# Designing a minibinder against an Acidiphilium CopC protein

The target was a CopC domain-containing protein from Acidiphilium.

Target sequence: MRKSLKSASVIAALLAVPVSAMAHAYPAHETPPSGAVLKQLPGEVSITFTETINRHFSGIVVQGPNGKTVSHGINRLARNNPKTLIIHLRRSNRAGRYTVVWHALASDGHRTHGRYSFQVTP

Starting binder sequence: SLADLPEPEIIRAFERWLREEVGLDLGDGEVTEAEQRLIDREHRRWRRRNGLPVNPEYFNFAEQ

Here is the predicted structure of the unmutated complex.
């Protein structure tokens, strides 16, 4: 009973059941994508997470090349998509690396956080 | 106690407290920036009163 079935089931559940309440939320799609090189700063950043998130306790902050915050306003969910979080950016023509700092509370209670970047080279 | 609960239950307890004691009912809809700042402030205060962690990653705005 303690054999491979239990171990295999636990491993499979952790790896093969990402849709279950046991999964952590990580970025599946980023717009702009991590590592993107753009000619201008977009008006917003969005992250589609692997799991449903709680919008009131999840957020995105974007920092410009000078370290100042360029994100503005509240984080919101995309219409009819509880996995996609969106934040508006202030206008800026500053060239350089923009850092996206995010945190998420998945519906199963797991907290995750991370960061990635994109480049603006007019 | 609240400190022994998993995070989803802690959040539900805060949401219930906010609704019942503050009169603010969080839903899935959009809120204004002022409302989200209020939620962050009340959440910090509530966590502190209950001996819960207040890590910066729990909030959308830095403490004023």
């Amino acid at each position: 009973m303690r054999k491979s079935l239990k171990s295999a089931s636990v491993i499979a559940a952790l790896l093969a059941v990402p849709v279950s309440a046991m999964a952590h939320a990580y970025p599946a799609h980023e717009t702009p994508p991590s590592g993107a090189v753009l000619k201008q700063l977009p008006g917003e950043v969005s992250i589609t997470f692997t799991e449903t998130i709680n919008r009131h306790f999840s957020g995105i902050v974007v920092q410009g090349p000078n370290g100042k915050t360029v994100s503005h306003g509240i984080n919101r969910l995309a219409r009819n998509n509880p996995k996609t979080l969106i934040i508006h950016l202030r206008r800026s023509n500053r060239a350089g690396r923009y850092t996206v700092v995010w945190h998420a509370l998945a519906s199963d209670g797991h907290r995750t956080h991370g960061r990635y970047s994109f480049q603006v080279t007019p | 106690s609240l400190a022994d609960l998993p995070e989803p239950e802690i959040i539900r307890a805060f949401e219930r407290w906010l609704r019942e004691e503050v009169g603010l009912d969080l839903g899935d809809g959009e809120v204004t920036e002022a409302e989200q700042r209020l939620i962050d402030r009340e959440h910090r205060r509530w966590r502190r009163r209950n001996g819960l962690p207040v890590n910066p990653e729990y909030f959308n705005f830095a403490e004023q």

All structures and effects on binding described here were computed, and none has been tested by experiment.

## The first helix and its neighbors

Round 1 introduced I11Y + N60F into the binder, and predicted recognition of the target was poorer. In the first helix, I11 had rested against target F57 and L105, while N60, in the C-terminal tail, had hydrogen-bonded to target H103 and the backbone of S58 and G59. Phenylalanine cannot make those side-chain bonds, and tyrosine may have crowded position 11. The variant could not be placed reliably, so the starting design remained the incumbent, the best design so far.

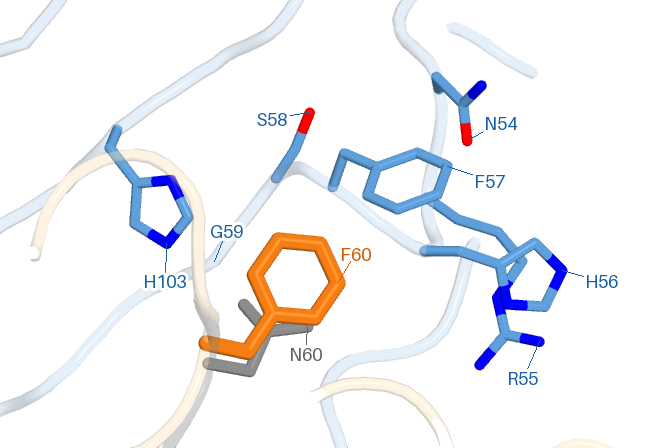
N60F overlaid on the earlier pose, with the old side chain gray, the new one orange and target residues, including S58, G59 and H103, blue. Dashes in these pictures mark polar contacts in a single prediction; the description keeps to bonds found in a majority of the models.

Under F14W + D28V, in round 2, the modeled interface became weaker. Binder F14 had lain against target F57, and D28, in the loop between the helices, had only grazed target R55. A larger ring or the lost negative charge could have been responsible, but no dependable arrangement emerged to show which.

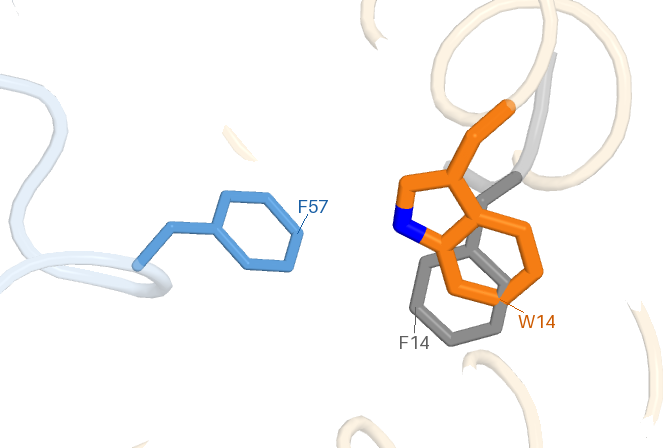
F14W beside target F57.

The round 3 variant, E15R + Q36Y, was expected to bind less tightly than the incumbent. Binder E15 had touched target F57, and Q36, in the second helix, had hydrogen-bonded to the backbone of target H56. The replacements reversed a charge and exchanged a flexible amide for a bulky ring, leaving the binder's position uncertain.

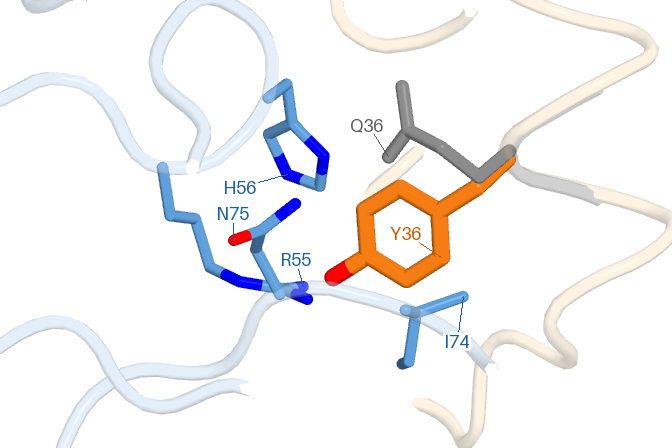
Q36Y overlaid on the earlier pose, near target R55, H56, I74 and N75.

According to the structural model, F14Y + L26F increased binding in round 4. Y14 kept the contact with target F57, while F26 only brushed target H56, against which leucine had packed. The gains lay elsewhere: the backbone of binder G29 bonded to target H56, E30 formed a salt bridge with target R76, and I39 met target F57, although E7 left target G109. This suggested a resettling of the interface that could be credited to neither replacement alone. Both were carried forward.

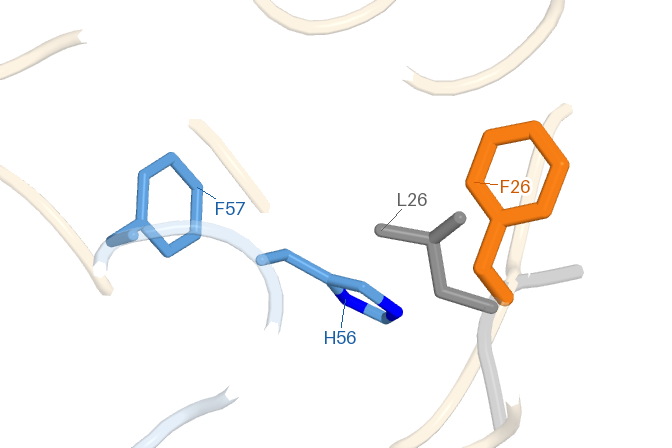
L26F with target H56 and F57.

## The second helix and its flanking loops

Round 5 tried E33R, and binding dropped sharply, per the model. Binder E33, in the second helix, had made only glancing contact with target G73 and I74, yet the arginine variant found no trustworthy fit. Repulsion from a target surface carrying R55 and R76 was one possibility, which the contacts could not confirm.

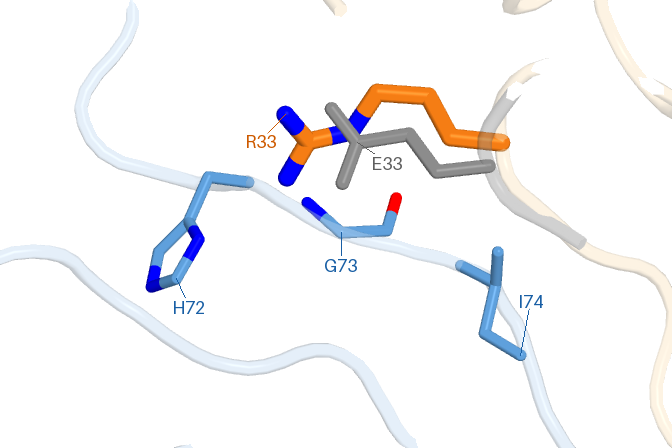
E33R near target H72, G73 and I74.

Following R47K + E57D in round 6, the binder was predicted to bind much less tightly. Its R47 had sat near the like-charged target R111, and lysine kept that charge. Its E57, in the tail, had made backbone hydrogen bonds to target H103 and R111 while packing against H103 and H113. The shorter aspartate may have covered those histidines poorly, though the new geometry was unresolved.

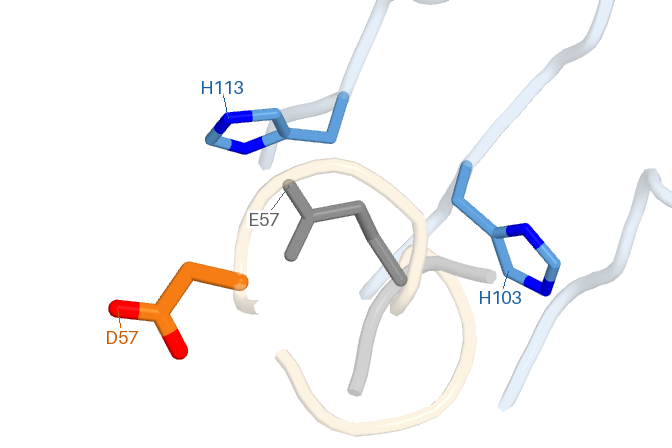
E57D overlaid on the earlier pose, beside target H103 and H113.

In the E30D variant of round 7, predicted recognition was far better. The shortened loop residue switched its salt bridge from target R76 to R55. Binder F26 now packed against target H56, Q36 gained a hydrogen bond to that histidine, and the backbone of V31 bonded to target R76. Binder N60 lost its bonds to target S58, G59 and H103. Removing one methylene group apparently seated the loop better, and this variant became the incumbent.

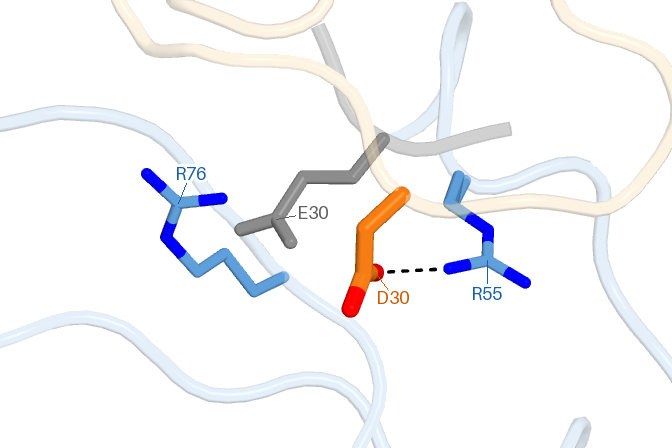
E30D with target R55 and R76.

Under H43V + A62V, in round 8, the computed interface became much weaker. Binder H43 had leaned on target F57 from the second helix, whereas A62 had scarcely reached target V61 and H103. Valine lacks histidine's flat ring and is less suited to helices, but without a credible placement the two changes could not be disentangled.

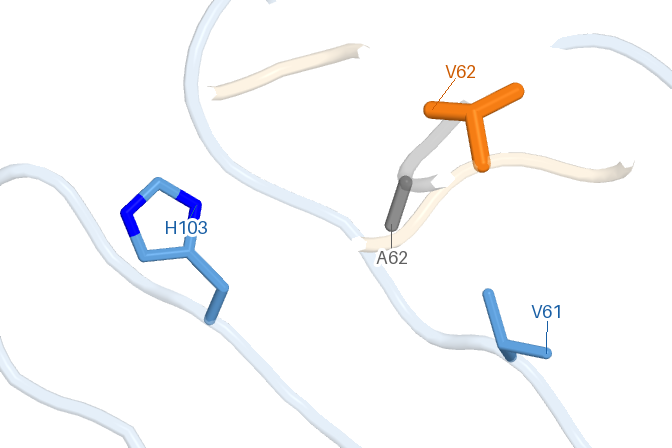
A62V near target V61 and H103.

Round 9's D28S + Q64L variant was expected to bind far less tightly than the incumbent. Binder D28 had bonded through its backbone to target R55, and the terminal Q64 had touched target V61. Serine could in principle keep a backbone bond, and leucine could pack against valine, so these contacts did not explain why the complex became poorly defined.

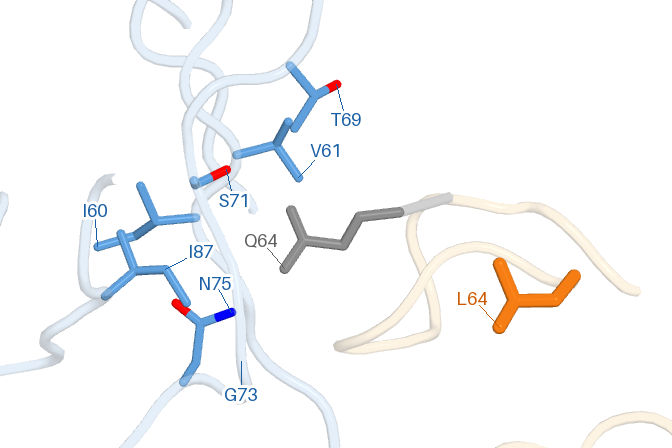
Q64L overlaid on the earlier pose, near target I60, V61, T69 and S71.

According to the model, G29A + N60F greatly decreased binding in round 10. Binder G29 had lain lightly against target R55 and H56, and N60 had by then found hydrogen bonds to the backbone of target R55 and N75. Alanine restricts the turns open to glycine, and phenylalanine again removed the amide at position 60. Either might explain the lack of a settled fit.

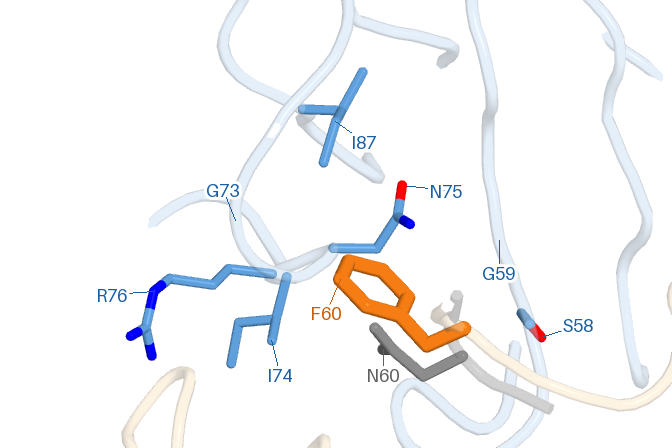
N60F overlaid on the earlier pose, near target S58, G59, I74 and N75.

Round 11 tried F26A + E57D, and modeled binding fell steeply. Alanine removed the ring that had packed against target H56, while aspartate shortened the side chain lying on target H103 and H113. No reliable complex was obtained, and because E57D again had a companion, its own cost remained unknown.

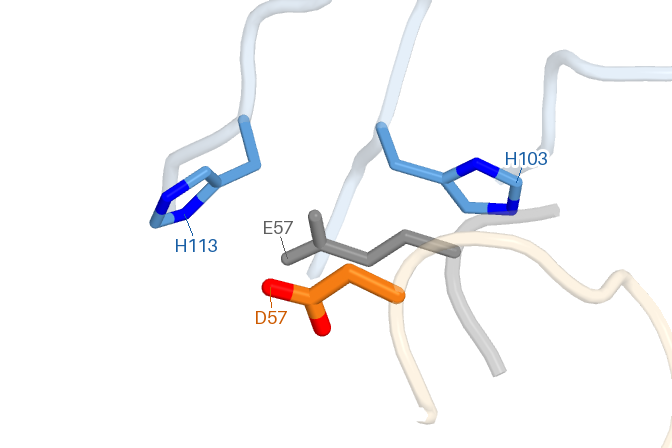
E57D beside target H103 and H113.

## Contacts along the helices, connecting loop and tail

Following I11Q + G27S in round 12, the binder was predicted to hold the target much less tightly. Q11 still packed against target F57 and L105 and added a hydrogen bond to R111. S27 lost glycine's faint contact with target H56. The backbone bond to target R55 moved from binder D28 to G29, and the one from binder V31 to target R76 disappeared. A disturbed loop, or a polar group on a hydrophobic patch, may have outweighed the added bond.

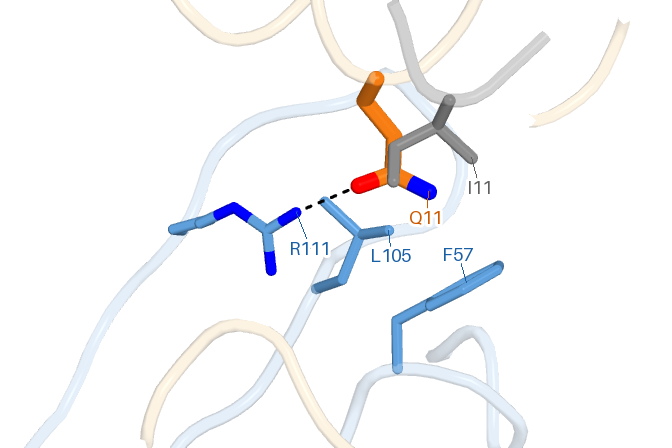
I11Q with target F57, L105 and R111.

In round 13's E33I variant, computed recognition was far poorer. Glutamate had been packing against target I74, and isoleucine did likewise, so the contacts offered no explanation. Since arginine had also fared badly here, the negative charge may have mattered, either near the target's arginines or in stabilizing the start of the binder's helix.

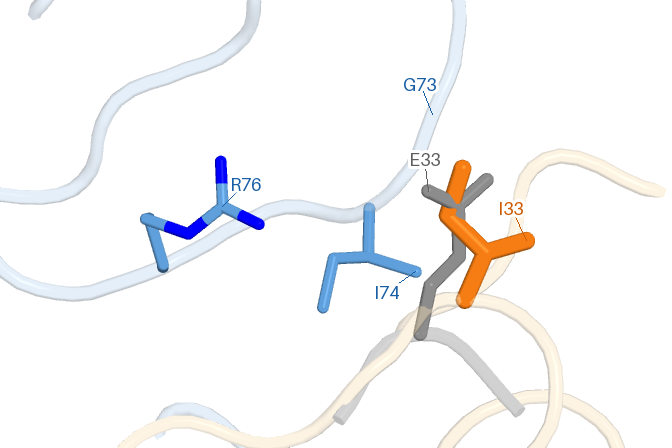
E33I near target G73, I74 and R76.

Under E7S + D30E, in round 14, the predicted interface became much weaker. Binder E7 and D30 had formed salt bridges with target R111 and R55, respectively. Serine removed the first charge, and glutamate undid the shortening from round 7. The variant's position could not be established.

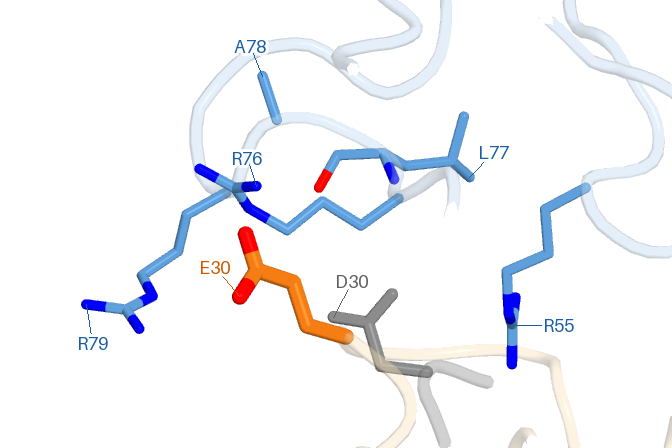
D30E near target R55 and R76.

Taken alone, E57V in round 15 was expected to give far looser binding than the incumbent. Valine preserved the backbone bonds to target H103 and R111 and the packing on H103, but no longer reached H113. This isolated change suggested that glutamate's length or charge mattered beyond the bonds its backbone made.

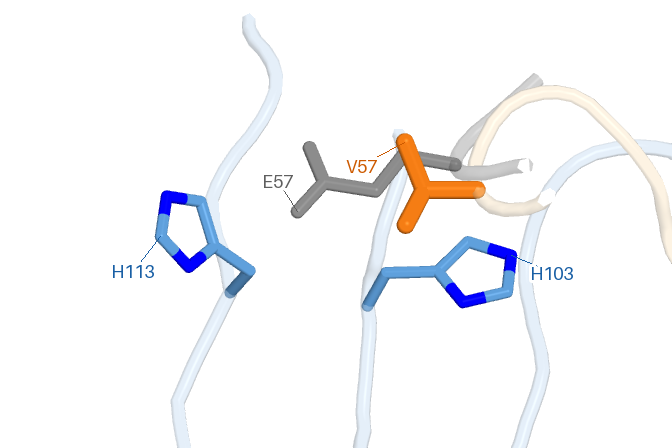
E57V beside target H103 and H113.

According to the model, D30E + F61Y markedly decreased binding in round 16. Binder D30 had paired with target R55, and F61 had packed against target G73 and I74. The new contacts were too uncertain to read. Restoring glutamate was a plausible cause, given round 7, so little could be concluded about tyrosine's added hydroxyl.

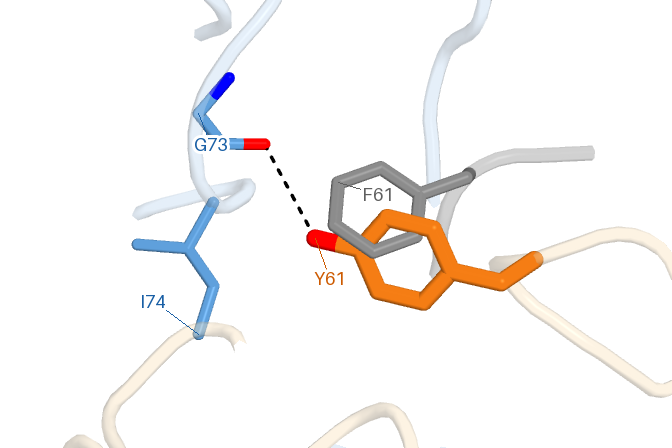
F61Y near target G73 and I74.

Round 17 tried P8R + F59L, and binding rose, per the model. Binder P8 had rested on target G109, whereas R8 packed against target D108 and hydrogen-bonded to its backbone. L59 retained phenylalanine's backbone bond to target H103. Binder Q36 lost one bond to target H56, and F61 left target G73 and I74. The new arginine contact may have helped, although it was never tested separately. Both replacements entered the incumbent.

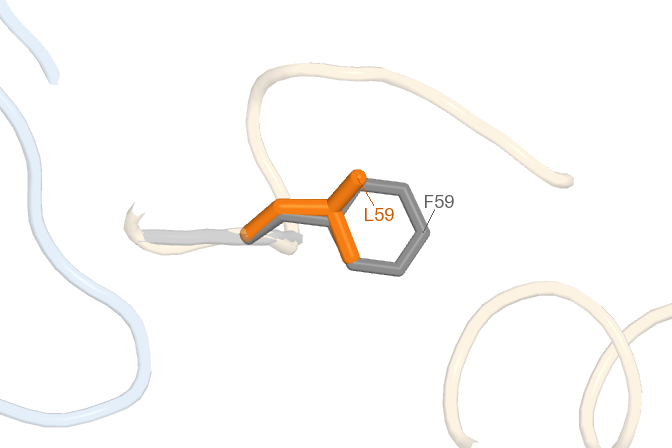
F59L, with no target residue close enough to be drawn.

Following H43F + Q64K in round 18, the binder was predicted to bind far less tightly. Its H43 had packed against target F57, while Q64 no longer had a stable partner. No convincing complex emerged. Phenylalanine kept a ring but removed its polar nitrogens, hinting that hydrophobic packing was not all position 43 supplied, though lysine could also have contributed.

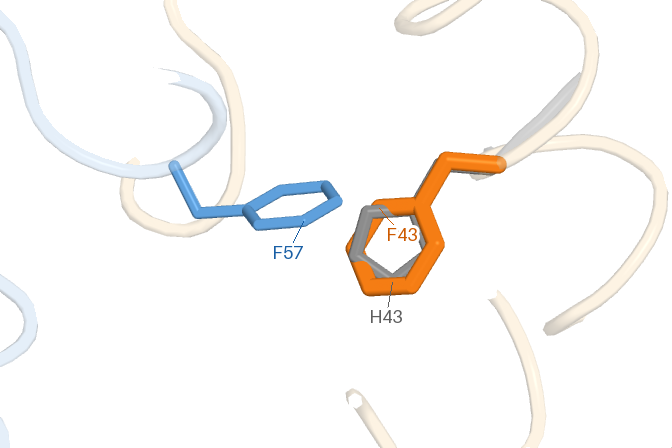
H43F beside target F57.

In the F26L + E57V variant of round 19, modeled recognition was much poorer. L26 packed against target F57 as well as H56, but V57 lost the backbone bonds to target H103 and R111, left H113 and only skimmed H103. As E57V had already been costly alone, the loosened tail was the likelier cause.

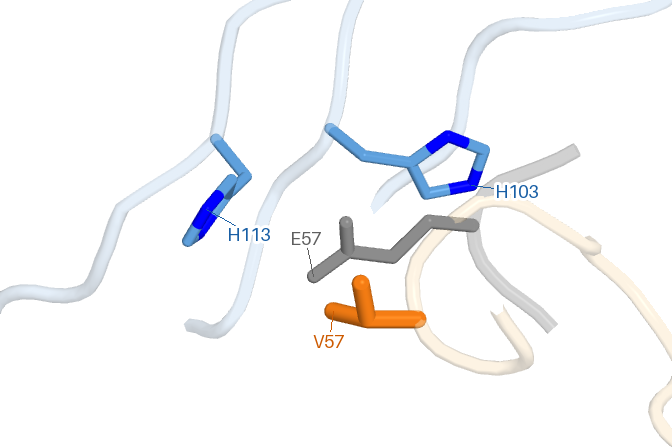
E57V with target H103 and H113.

## The whole interface

The best design came from round 17 and carried P8R + F14Y + L26F + E30D + F59L. Its predicted binding was far better than that of the starting design, and its interface was modeled with confidence.

Final binder sequence: SLADLPEREIIRAYERWLREEVGLDFGDGDVTEAEQRLIDREHRRWRRRNGLPVNPEYLNFAEQ

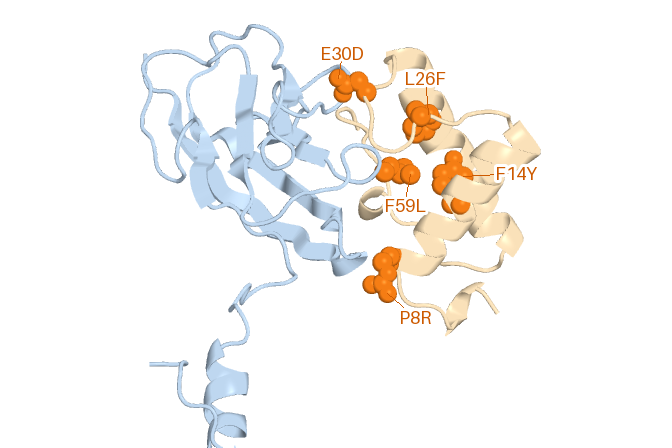
The final complex, with the target pale blue, the binder pale orange and side chains that differ from the start as orange spheres.

The predictions favored surrounding target F57 with binder I11, Y14, E15, I39 and H43, with I11 also covering target L105. Target H56 was met by the ring of binder F26, by V31 and by the amide of Q36. The clearest single preference was for a short acid at binder position 30, paired with target R55, in a loop whose backbone bonded to target R55, H56 and R76.

Glutamate was favored at binder position 33, against target I74, and at 57, where the tail bonded to target H103 and R111 and reached H113. Binder E7 opposite target R111, R8 against target D108, the amide of N60 near target N75 and the glycines at 27 and 29 also belonged to the favored design, although their roles were never isolated.

The predictions argued most directly against lengthening binder D30, making position 33 basic or hydrophobic, and putting valine at 57. Less certainly, they discouraged bulkier or polar residues at 11, tryptophan at 14, tyrosine at 36, purely hydrophobic residues at 43 and phenylalanine at 60.